# Design review: an antibody Fv against an ESAT-6-like protein

The target, an ESAT-6-like protein from Arthrobacter: MAAAEGTFDPAICAPHGFEVHDLARRVAQCADEADGVLSQLGRLLMEQWQSPAGDAYRRTLAVHMGSLRNARDALQEASAVVTRHAMELAAVTRRGF

The starting heavy- and light-chain variable domains: VH: QVQLQQSGAELVRAGSSVKMSCKASGYPIELGRMNWVKQRPGQGLEWIGYIEPLTDSASYNEKFKGKTTLTVDRSSSTAYMQLRSLTSEDAAVYFCARIGKRTPRSSPRVFDSWGQGTTLTVSS VL: DIQMTQTTSSLSASLGDRVTISCRASQDIVDRLNWYQQKPDGTVKLLIYYASNLESGVPSRFSGSGSGTDYSLTISNLEHEDIATYFCQQHLVRPYTFGGGTKLEIK

Computed backbone of the complex, before any changes:
């Protein structure tokens, strides 16, 4: 359709801030899922199992829990960076009008 | 049940160092990070950093890098904070705190607990 | 760094009143927001976590609300034991930062 080819669709140029902000929320939700797994691991510490083997098991599990906490925090920090990008993009869009 | 018991008040000369302690009881210290927080008189709270007990790895607020060293002794369930090159700006109450980052999905083992604070006075 | 702003540094209210303390973040913190109470003797305890969840053992007259960048702590039916300074804190990204505090007094 010839007329449509010469017309700009403002929706095609919609600000990236909306899509980036949704990504930031999804990343934060992944961090919440990691918290769920951390809670489940905490229930598997087997504190009643008091032996050298049980102590070794708990140390190994605690190492993995620590790694998961680091991953959860990295996801939260990534969400914050993405959110700041969305805010900066929105500010540029407003100035361009 | 859970308690964080901090060492007593300190009076220390400017230019020297101080090391204060935080003993955890009622839970295994290795199950969570130990945070440290500064409060100057009549002012708000500043996060200094935390130490990860299993790896002895610390994370610092950039403002406090070079000023502070965080350590932990797992065998005594005690975390430590050392402050160096003391000035009047360092005079404050210092808290250790378990800040668990609770969510609705967190188990009861994720909790917050604060020590009573250690008052540091710096003399010239 | 994420800045946490409590514009009201002190409040005076009467016993039985309902007060609201505001906290604003410099960016969306996705409900990673705690409210702490510091009693006059210096002791600190958690009141509200994840923006709106009441910590165990905290009276139900405390409640938290808000999302994104704007959060509030509401205290209903003020009692003498509520004399304290109230801090918000974000834990989304390091450095974890606190609001400047709101000191509550009973007149």
């Amino acid at each position: 359709m010839a007329a449509a080819e010469g017309t700009f669709d403002p929706a095609i140029c919609a600000p990236h801030g909306f899509e980036v902000h949704d990504l930031a929320r999804r990343v934060a939700q992944c961090a919440d899922e990691a918290d769920g797994v951390l809670s489940q691991l905490g229930r598997l510490l087997m504190e009643q199992w008091q032996s050298p083997a049980g102590d070794a098991y708990r140390r190994t599990l605690a190492v993995h829990m620590g790694s998961l906490r680091n991953a959860r925090d990295a996801l939260q920090e990534a969400s914050a960076v993405v959110t700041r990008h969305a805010m900066e993009l929105a500010a540029v869009t407003r100035r361009g009008f | 049940q859970v308690q964080l018991q901090q060492s007593g008040a300190e009076l220390v000369r400017a230019g020297s160092s101080v090391k204060m302690s935080c003993k955890a009881s009622g839970y295994p210290i290795e199950l969570g990070r130990m945070n440290w927080v500064k409060q100057r008189p009549g002012q708000g709270l500043e996060w200094i950093g935390y130490i990860e007990p299993l790896t002895d790895s610390a994370s610092y607020n950039e403002k406090f890098k070079g000023k502070t060293t965080l350590t932990v002794d797992r065998s005594s369930s005690t975390a430590y904070m050392q402050l160096r090159s003391l000035t009047s700006e360092d005079a404050a109450v210092y808290f250790c705190a378990r800040i668990g980052k609770r969510t609705p999905r967190s188990s009861p083992r994720v909790f917050d607990s604060w020590g009573q604070g250690t008052t540091l006075t710096v003399s010239s | 760094d994420i800045q946490m702003t409590q514009t009201t540094s002190s409040l005076s209210a009467s016993l039985g009143d309902r007060v609201t303390i505001s906290c604003r973040a410099s960016q969306d913190i996705v409900d990673r927001l705690n409210w702490y109470q510091q009693k006059p003797d210096g002791t600190v305890k958690l009141l509200i976590y994840y923006a709106s969840n009441l910590e165990s053992g905290v009276p139900s007259r405390f409640s938290g609300s808000g999302s994104g960048t704007d959060y509030s702590l509401t205290i209903s039916n003020l009692e003498h034991e509520d004399i304290a300074t109230y801090f918000c804190q974000q834990h989304l990204v390091r450095p974890y930062t606190f609001g400047g505090g709101t000191k509550l007094e009973i007149k």

The site was almost entirely helical and mixed charged residues with small nonpolar ones. At the start, the heavy chain met the target around Asp35, Ser39, Leu45, Ala62 and Arg69 to Asp73, while the light chain covered Ala28, Asp32 and a strip from Gln76 to Met87. Residues are numbered sequentially along each chain, not by an antibody scheme.

All structures and binding effects here were computed, and none was checked by experiment. Each candidate was built on the incumbent, the best design up to that point, and compared with it.

## Around target Asp32, Arg69 and Gln76

The variant heavy-chain Glu52Tyr/light-chain Arg32Ile was predicted to bind far more weakly than the starting design, which remained the incumbent. Heavy-chain Glu52 had formed a salt bridge with target Arg69. Light-chain Arg32 had formed one with target Asp32, lain against Ala28, and hydrogen-bonded to Gln76 and the Ala28 backbone. The candidate could not be placed reliably on the target. Removing both charge pairs was a plausible cause, though their shares could not be separated.

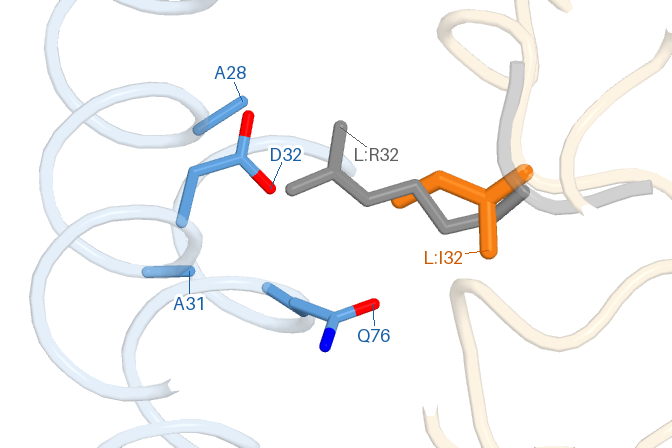
Light-chain Arg32Ile, laid onto the earlier design's pose near target Ala28, Ala31, Asp32 and Gln76, with the old side chain gray, the new one orange and target residues blue. The close-ups each come from a single predicted structure, whose polar contacts are dashed; the text goes by what most predictions agree on, which may be fewer bonds.

What heavy-chain Arg102Val/light-chain His91Tyr did was boost predicted binding, and both substitutions were carried forward. Heavy-chain Arg102 had made no lasting contact, whereas valine rested against target Arg72. Light-chain His91 had only grazed target Gln76, and tyrosine made a backbone hydrogen bond to it. Heavy-chain Thr103 also gained a hydrogen bond to target Asp35, although heavy-chain Lys101 lost its salt bridge to Asp73. Removing a positive charge near target Arg72 may have helped, but neither substitution was tried alone.

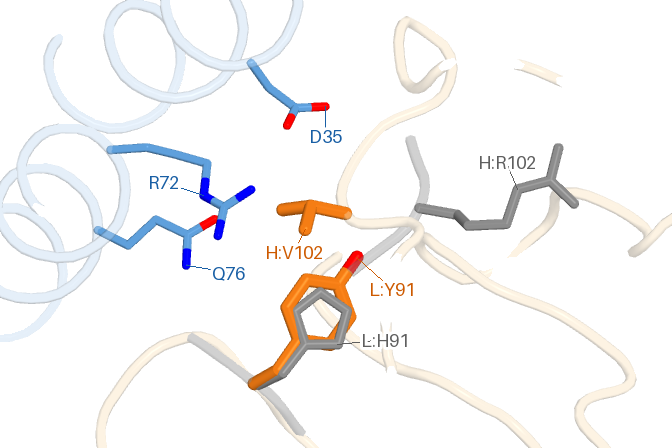
Heavy-chain Arg102Val and light-chain His91Tyr with target Asp35, Arg72 and Gln76.

## The Ala24–Ala28 patch and CDR-H3

The heavy-chain Ile29Phe/light-chain Val30Phe pair raised predicted affinity and became the incumbent. Heavy-chain position 29 had no persistent target contact with either residue. Light-chain Val30 had touched target Ala28, and phenylalanine extended that coverage to Ala24 and Arg25. Alanines leave room on a helix face for a broad ring to lie flat, making the light-chain change the likelier contributor. An indirect effect from the heavy chain remained possible.

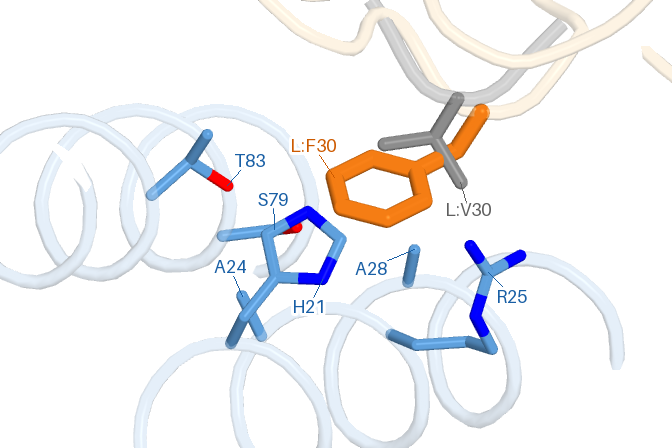
Light-chain Val30Phe with target His21, Ala24, Arg25, Ala28, Ser79 and Thr83.

The variant heavy-chain Arg105Ile/Ser106Val was rated affinity-preserving in the model and was not adopted. In CDR-H3, Arg105 had made a salt bridge to target Glu33 and a backbone hydrogen bond to Ser39, and Ser106 had hydrogen-bonded to target Asp35. Isoleucine only brushed target Gly36 and Ser39, and valine only brushed Arg43. These polar contacts apparently contributed little net benefit, as is common where water competes for the same groups.

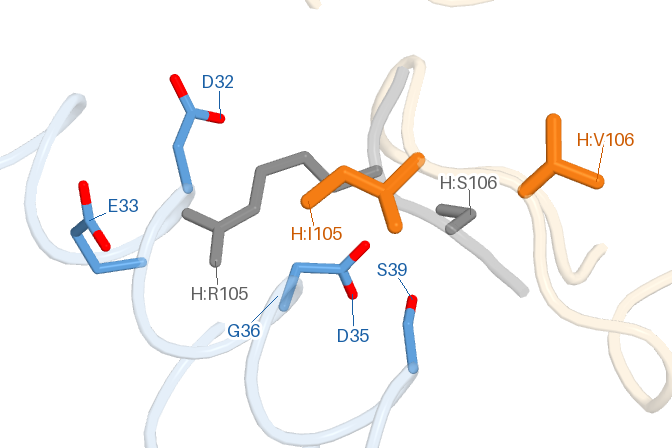
Heavy-chain Arg105Ile/Ser106Val with target Asp32, Glu33, Asp35, Gly36 and Ser39.

Heavy-chain Val102Tyr/light-chain Arg94Gln left predicted binding about where it was, so the incumbent stood. Heavy-chain Val102 had sat against target Asp35 and Arg72, while the larger tyrosine lay against Leu38 and Ser39 instead. Light-chain Arg94 gave up its salt bridge to target Glu77, and glutamine made only marginal contact with Asp73. Either both changes were minor or their effects offset each other.

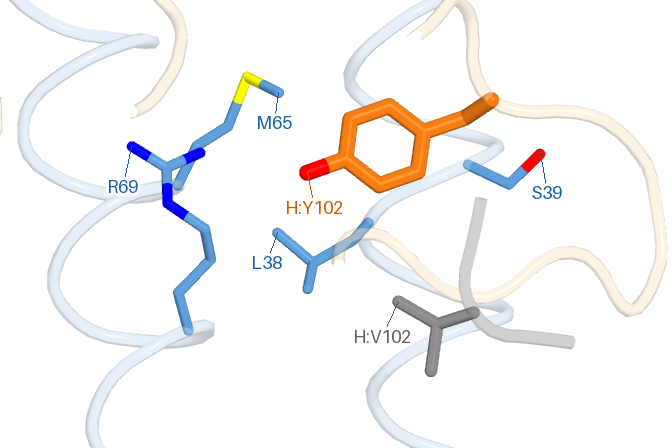
Heavy-chain Val102Tyr, with the old binder laid onto the new pose, near target Leu38, Ser39, Met65 and Arg69.

## CDR-H1 and CDR-L1

The heavy-chain Arg33Lys/light-chain Phe30Leu pair severely compromised predicted affinity and was dropped. Heavy-chain Arg33, despite lying near the like charges of target Arg69 and Arg72, had packed against Arg69, hydrogen-bonded to Asn70 and formed a salt bridge with Asp73. Lysine kept only the salt bridge, and the bridge from heavy-chain Glu52 to target Arg69 also disappeared. At light-chain position 30, leucine merely skimmed the patch that phenylalanine had covered. Both substitutions conserved chemical class but removed a flat group, suggesting that shape mattered at one or both positions.

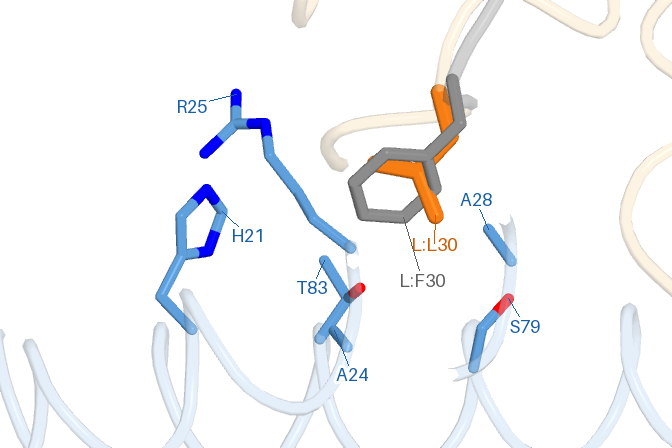
Light-chain Phe30Leu with target His21, Ala24, Arg25, Ala28, Ser79 and Thr83.

The variant heavy-chain Gly32Gln/light-chain Arg32Val was predicted to lower affinity sharply and was also set aside. No dependable pose emerged. Heavy-chain Gly32 had made no regular target contact, though adding a side chain there could have disturbed CDR-H1. Valine could supply neither the charge nor the reach with which light-chain Arg32 had linked target Ala28, Asp32 and Gln76. The pose had now become uncertain with two different replacements of this arginine, which cast suspicion on its removal.

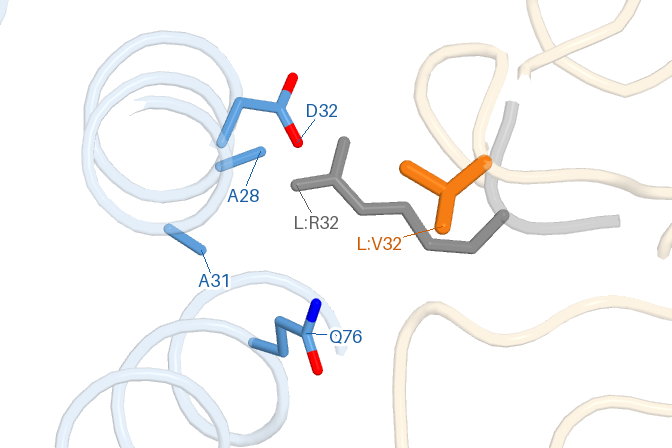
Light-chain Arg32Val with target Ala28, Ala31, Asp32 and Gln76.

## The Glu77–Met87 strip and the neighboring loops

Heavy-chain Arg109Ser/light-chain Val93Ala strengthened predicted binding, and this candidate became the incumbent. Heavy-chain Arg109 had by then only a faint contact with target Glu47, and serine had no steady partner. Light-chain Val93 had rested on target Glu77 and Ala80, while alanine retained only Glu77. Next door, light-chain Arg94 regained a backbone hydrogen bond to Glu77, perhaps because the smaller neighbor let the loop settle. CDR-H3 lost several contacts, however, so the contacts did not fully explain the gain.

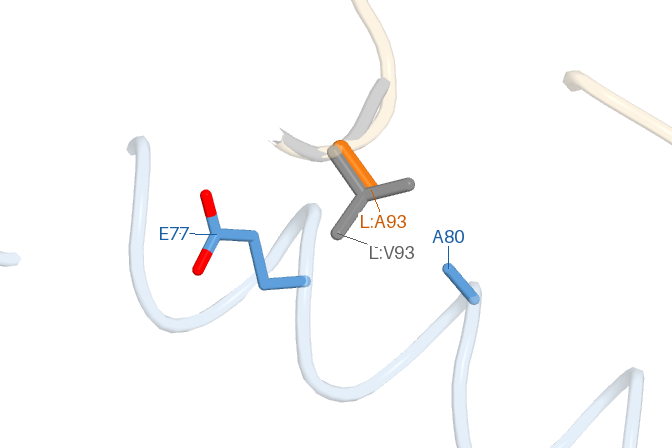
Light-chain Val93Ala with target Glu77 and Ala80.

The heavy-chain Glu52Arg/light-chain Gln27Leu pair greatly weakened predicted affinity and was not kept. Heavy-chain Glu52 only lightly touched target Arg69 and Asn70 in this incumbent, and arginine just reached Asn70. Heavy-chain Arg33 and Leu54 lost their packing on target Arg69 and Ala62, respectively. Light-chain Leu27 lacked glutamine's hydrogen bond to the target Ala80 backbone but kept Thr83 and added Met87. Reversing a charge close to target Arg69 probably introduced repulsion, even though the glutamate's direct contacts had been slight.

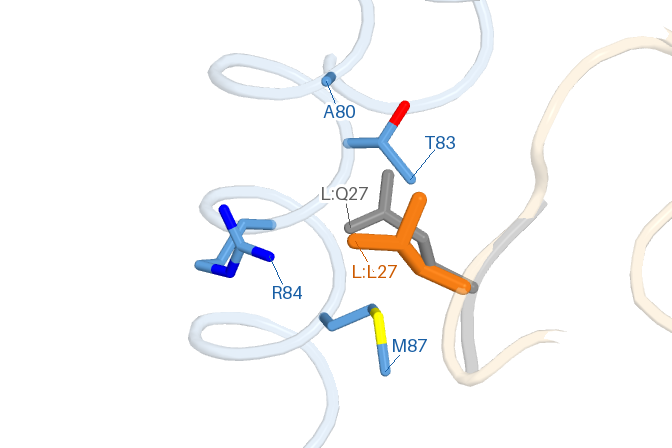
Light-chain Gln27Leu with target Ala80, Thr83, Arg84 and Met87.

The variant light-chain Phe30His/Arg32Thr came out as strongly affinity-lowering in the model, leaving the incumbent in place. Histidine still covered target Ala24 and Ala28 and added hydrogen bonds to Ser79 and Thr83, but lost the packing on His21 and Arg25. Threonine scarcely reached target Gln76 and replaced none of arginine's bonds. Light-chain Tyr91 lost its backbone hydrogen bond to Gln76 as well. The new polar contacts apparently could not compensate for losing the arginine network and part of the ring's coverage.

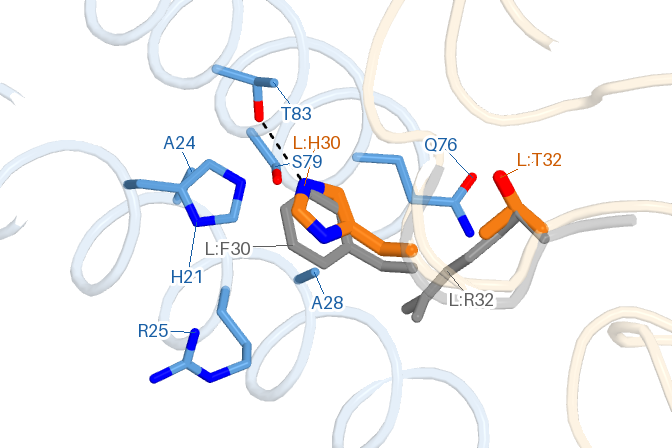
Light-chain Phe30His/Arg32Thr with target His21, Ala24, Arg25, Ala28, Gln76, Ser79 and Thr83.

## Leu45, Ala62 and the contacts of the third loops

Heavy-chain Leu31Ile/light-chain Ala93Pro made little difference to predicted binding and was not carried forward. Heavy-chain Leu31 had contacted target Leu45 and Ala62 and made a backbone hydrogen bond to Arg69, whereas isoleucine held only Leu45. Light-chain Pro93 kept target Glu77 and added Ala80, and light-chain Leu92 gained a backbone hydrogen bond to Gln76. Small losses on one chain may have balanced small gains on the other.

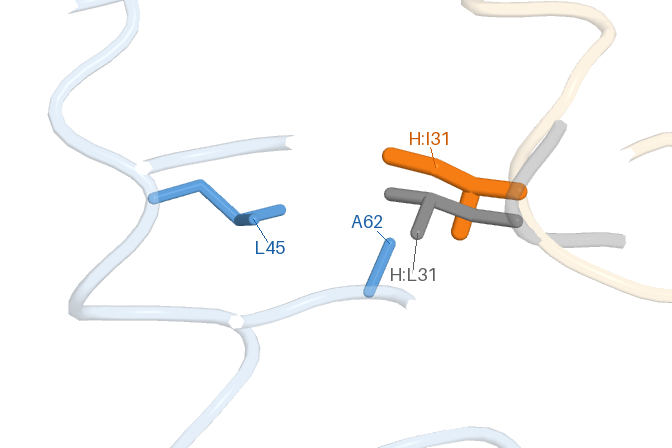
Heavy-chain Leu31Ile with target Leu45 and Ala62.

The heavy-chain Arg105Pro/light-chain Ala93Ser pair spared predicted affinity without displacing the incumbent. Heavy-chain Pro105 lost the backbone hydrogen bond to target Ser39 and stayed only loosely in touch with it. Light-chain Ser93 exchanged alanine's packing on target Glu77 for a hydrogen bond. Position 93 thus seemed to accept small side chains of either polarity.

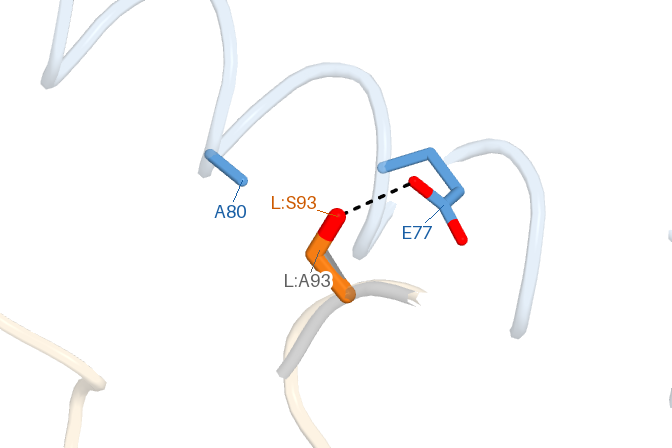
Light-chain Ala93Ser with target Glu77 and Ala80.

The variant heavy-chain Pro28Ile/light-chain Arg94Trp was predicted to bind about as well as the incumbent, which stayed. Heavy-chain position 28 remained peripheral, with proline grazing target Glu47 and isoleucine grazing Glu47 and Arg58. Light-chain Trp94 lost the salt bridge and packing with target Glu77, kept the backbone hydrogen bond, and leaned on Asp73. Together with the earlier glutamine candidate, this suggested that the salt bridge was replaceable.

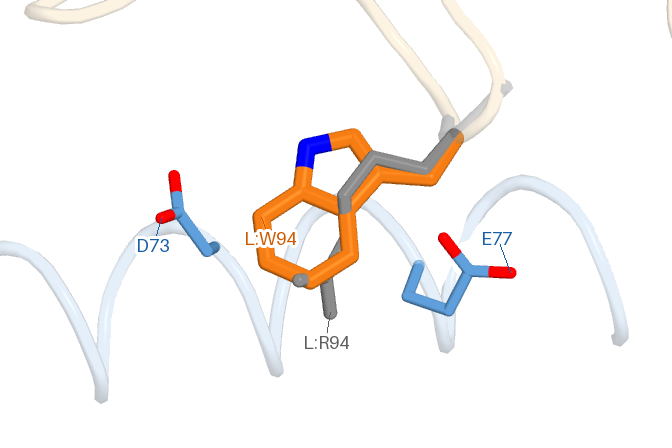
Light-chain Arg94Trp with target Asp73 and Glu77.

Heavy-chain Leu54Ile/light-chain Gln27Leu left predicted binding essentially unchanged and was not adopted. Heavy-chain Ile54 covered target Ala62 and Val63 just as leucine had. Light-chain Leu27 again lost the hydrogen bond to target Ala80 while staying against Thr83. Since Gln27Leu was tolerated here, heavy-chain Glu52Arg was the likely source of the large drop when those two were combined.

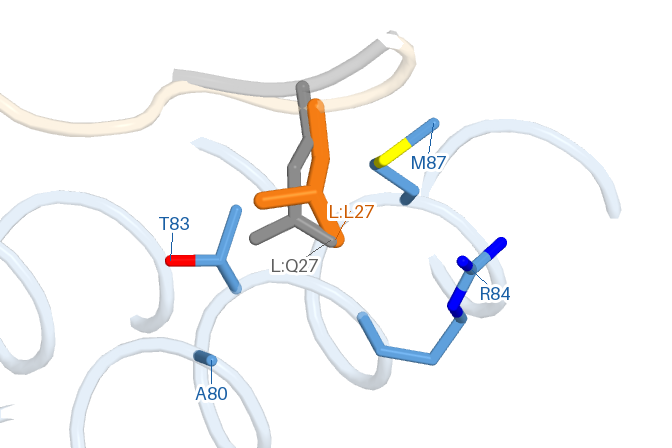
Light-chain Gln27Leu with target Ala80, Thr83, Arg84 and Met87.

The heavy-chain Val102Glu/Arg105Ile pair preserved predicted affinity, and the incumbent was retained. Glutamate gave up valine's packing on target Asp35 and Arg72 and found no stable partner. Isoleucine lost the backbone hydrogen bond to target Ser39. The valine contacts therefore looked dispensable, so any earlier benefit at heavy-chain position 102 may have come more from removing arginine than from adding packing.

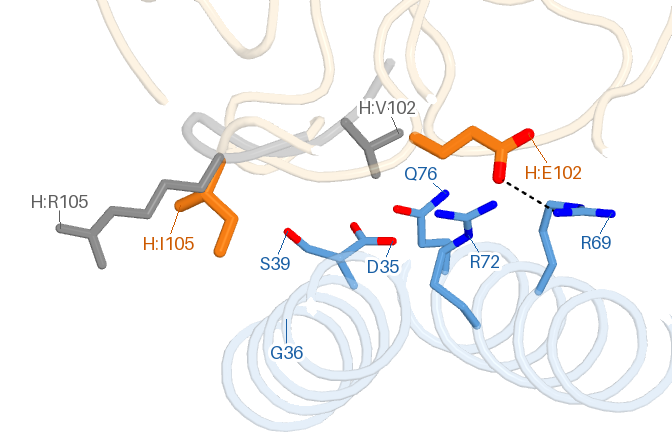
Heavy-chain Val102Glu/Arg105Ile with target Asp35, Gly36, Ser39, Arg69, Arg72 and Gln76.

## What the target asked of a binder

The best design carried heavy-chain Ile29Phe/Arg102Val/Arg109Ser and light-chain Val30Phe/His91Tyr/Val93Ala. It had a confidently modeled interface and was predicted to bind far better than the starting design.

Its sequence: VH: QVQLQQSGAELVRAGSSVKMSCKASGYPFELGRMNWVKQRPGQGLEWIGYIEPLTDSASYNEKFKGKTTLTVDRSSSTAYMQLRSLTSEDAAVYFCARIGKVTPRSSPSVFDSWGQGTTLTVSS VL: DIQMTQTTSSLSASLGDRVTISCRASQDIFDRLNWYQQKPDGTVKLLIYYASNLESGVPSRFSGSGSGTDYSLTISNLEHEDIATYFCQQYLARPYTFGGGTKLEIK

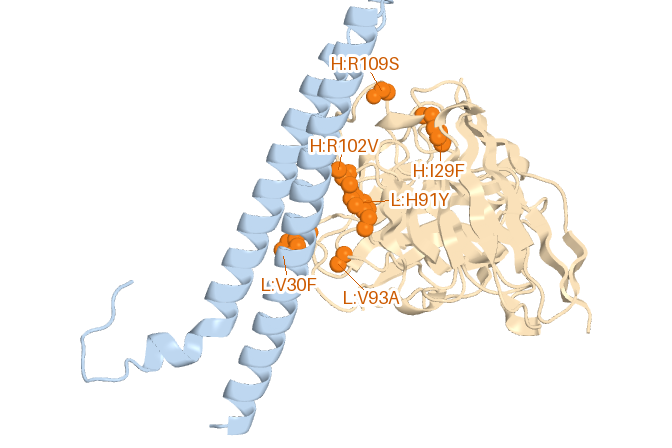
The whole final complex, with the target pale blue, the binder pale orange and side chains that differ from the start as orange spheres.

Substitutions always came in pairs, so preferences at single positions remained inferences. On the light chain, the predictions favored arginine at 32, linking target Ala28, Asp32 and Gln76, and phenylalanine at 30, spread over the His21–Ala28 face. They also supported tyrosine at 91 and a compact residue at 93. On the heavy chain, they favored arginine at 33 for target Asn70 and Asp73, with glutamate at 52 near target Arg69. Aliphatic residues at heavy-chain 31 and 54 suited the nonpolar surface of target Leu45, Ala62 and Val63.

Heavy-chain 28, 102, 105 and 106 and light-chain 27 and 94 tolerated changes that brought no predicted gain. The predictions argued against shortening light-chain Arg32, placing a positive charge at heavy-chain 52, or restoring the arginines at heavy-chain 102 and 109. They also discouraged treating lysine as a stand-in for heavy-chain Arg33, or leucine or histidine as one for light-chain Phe30.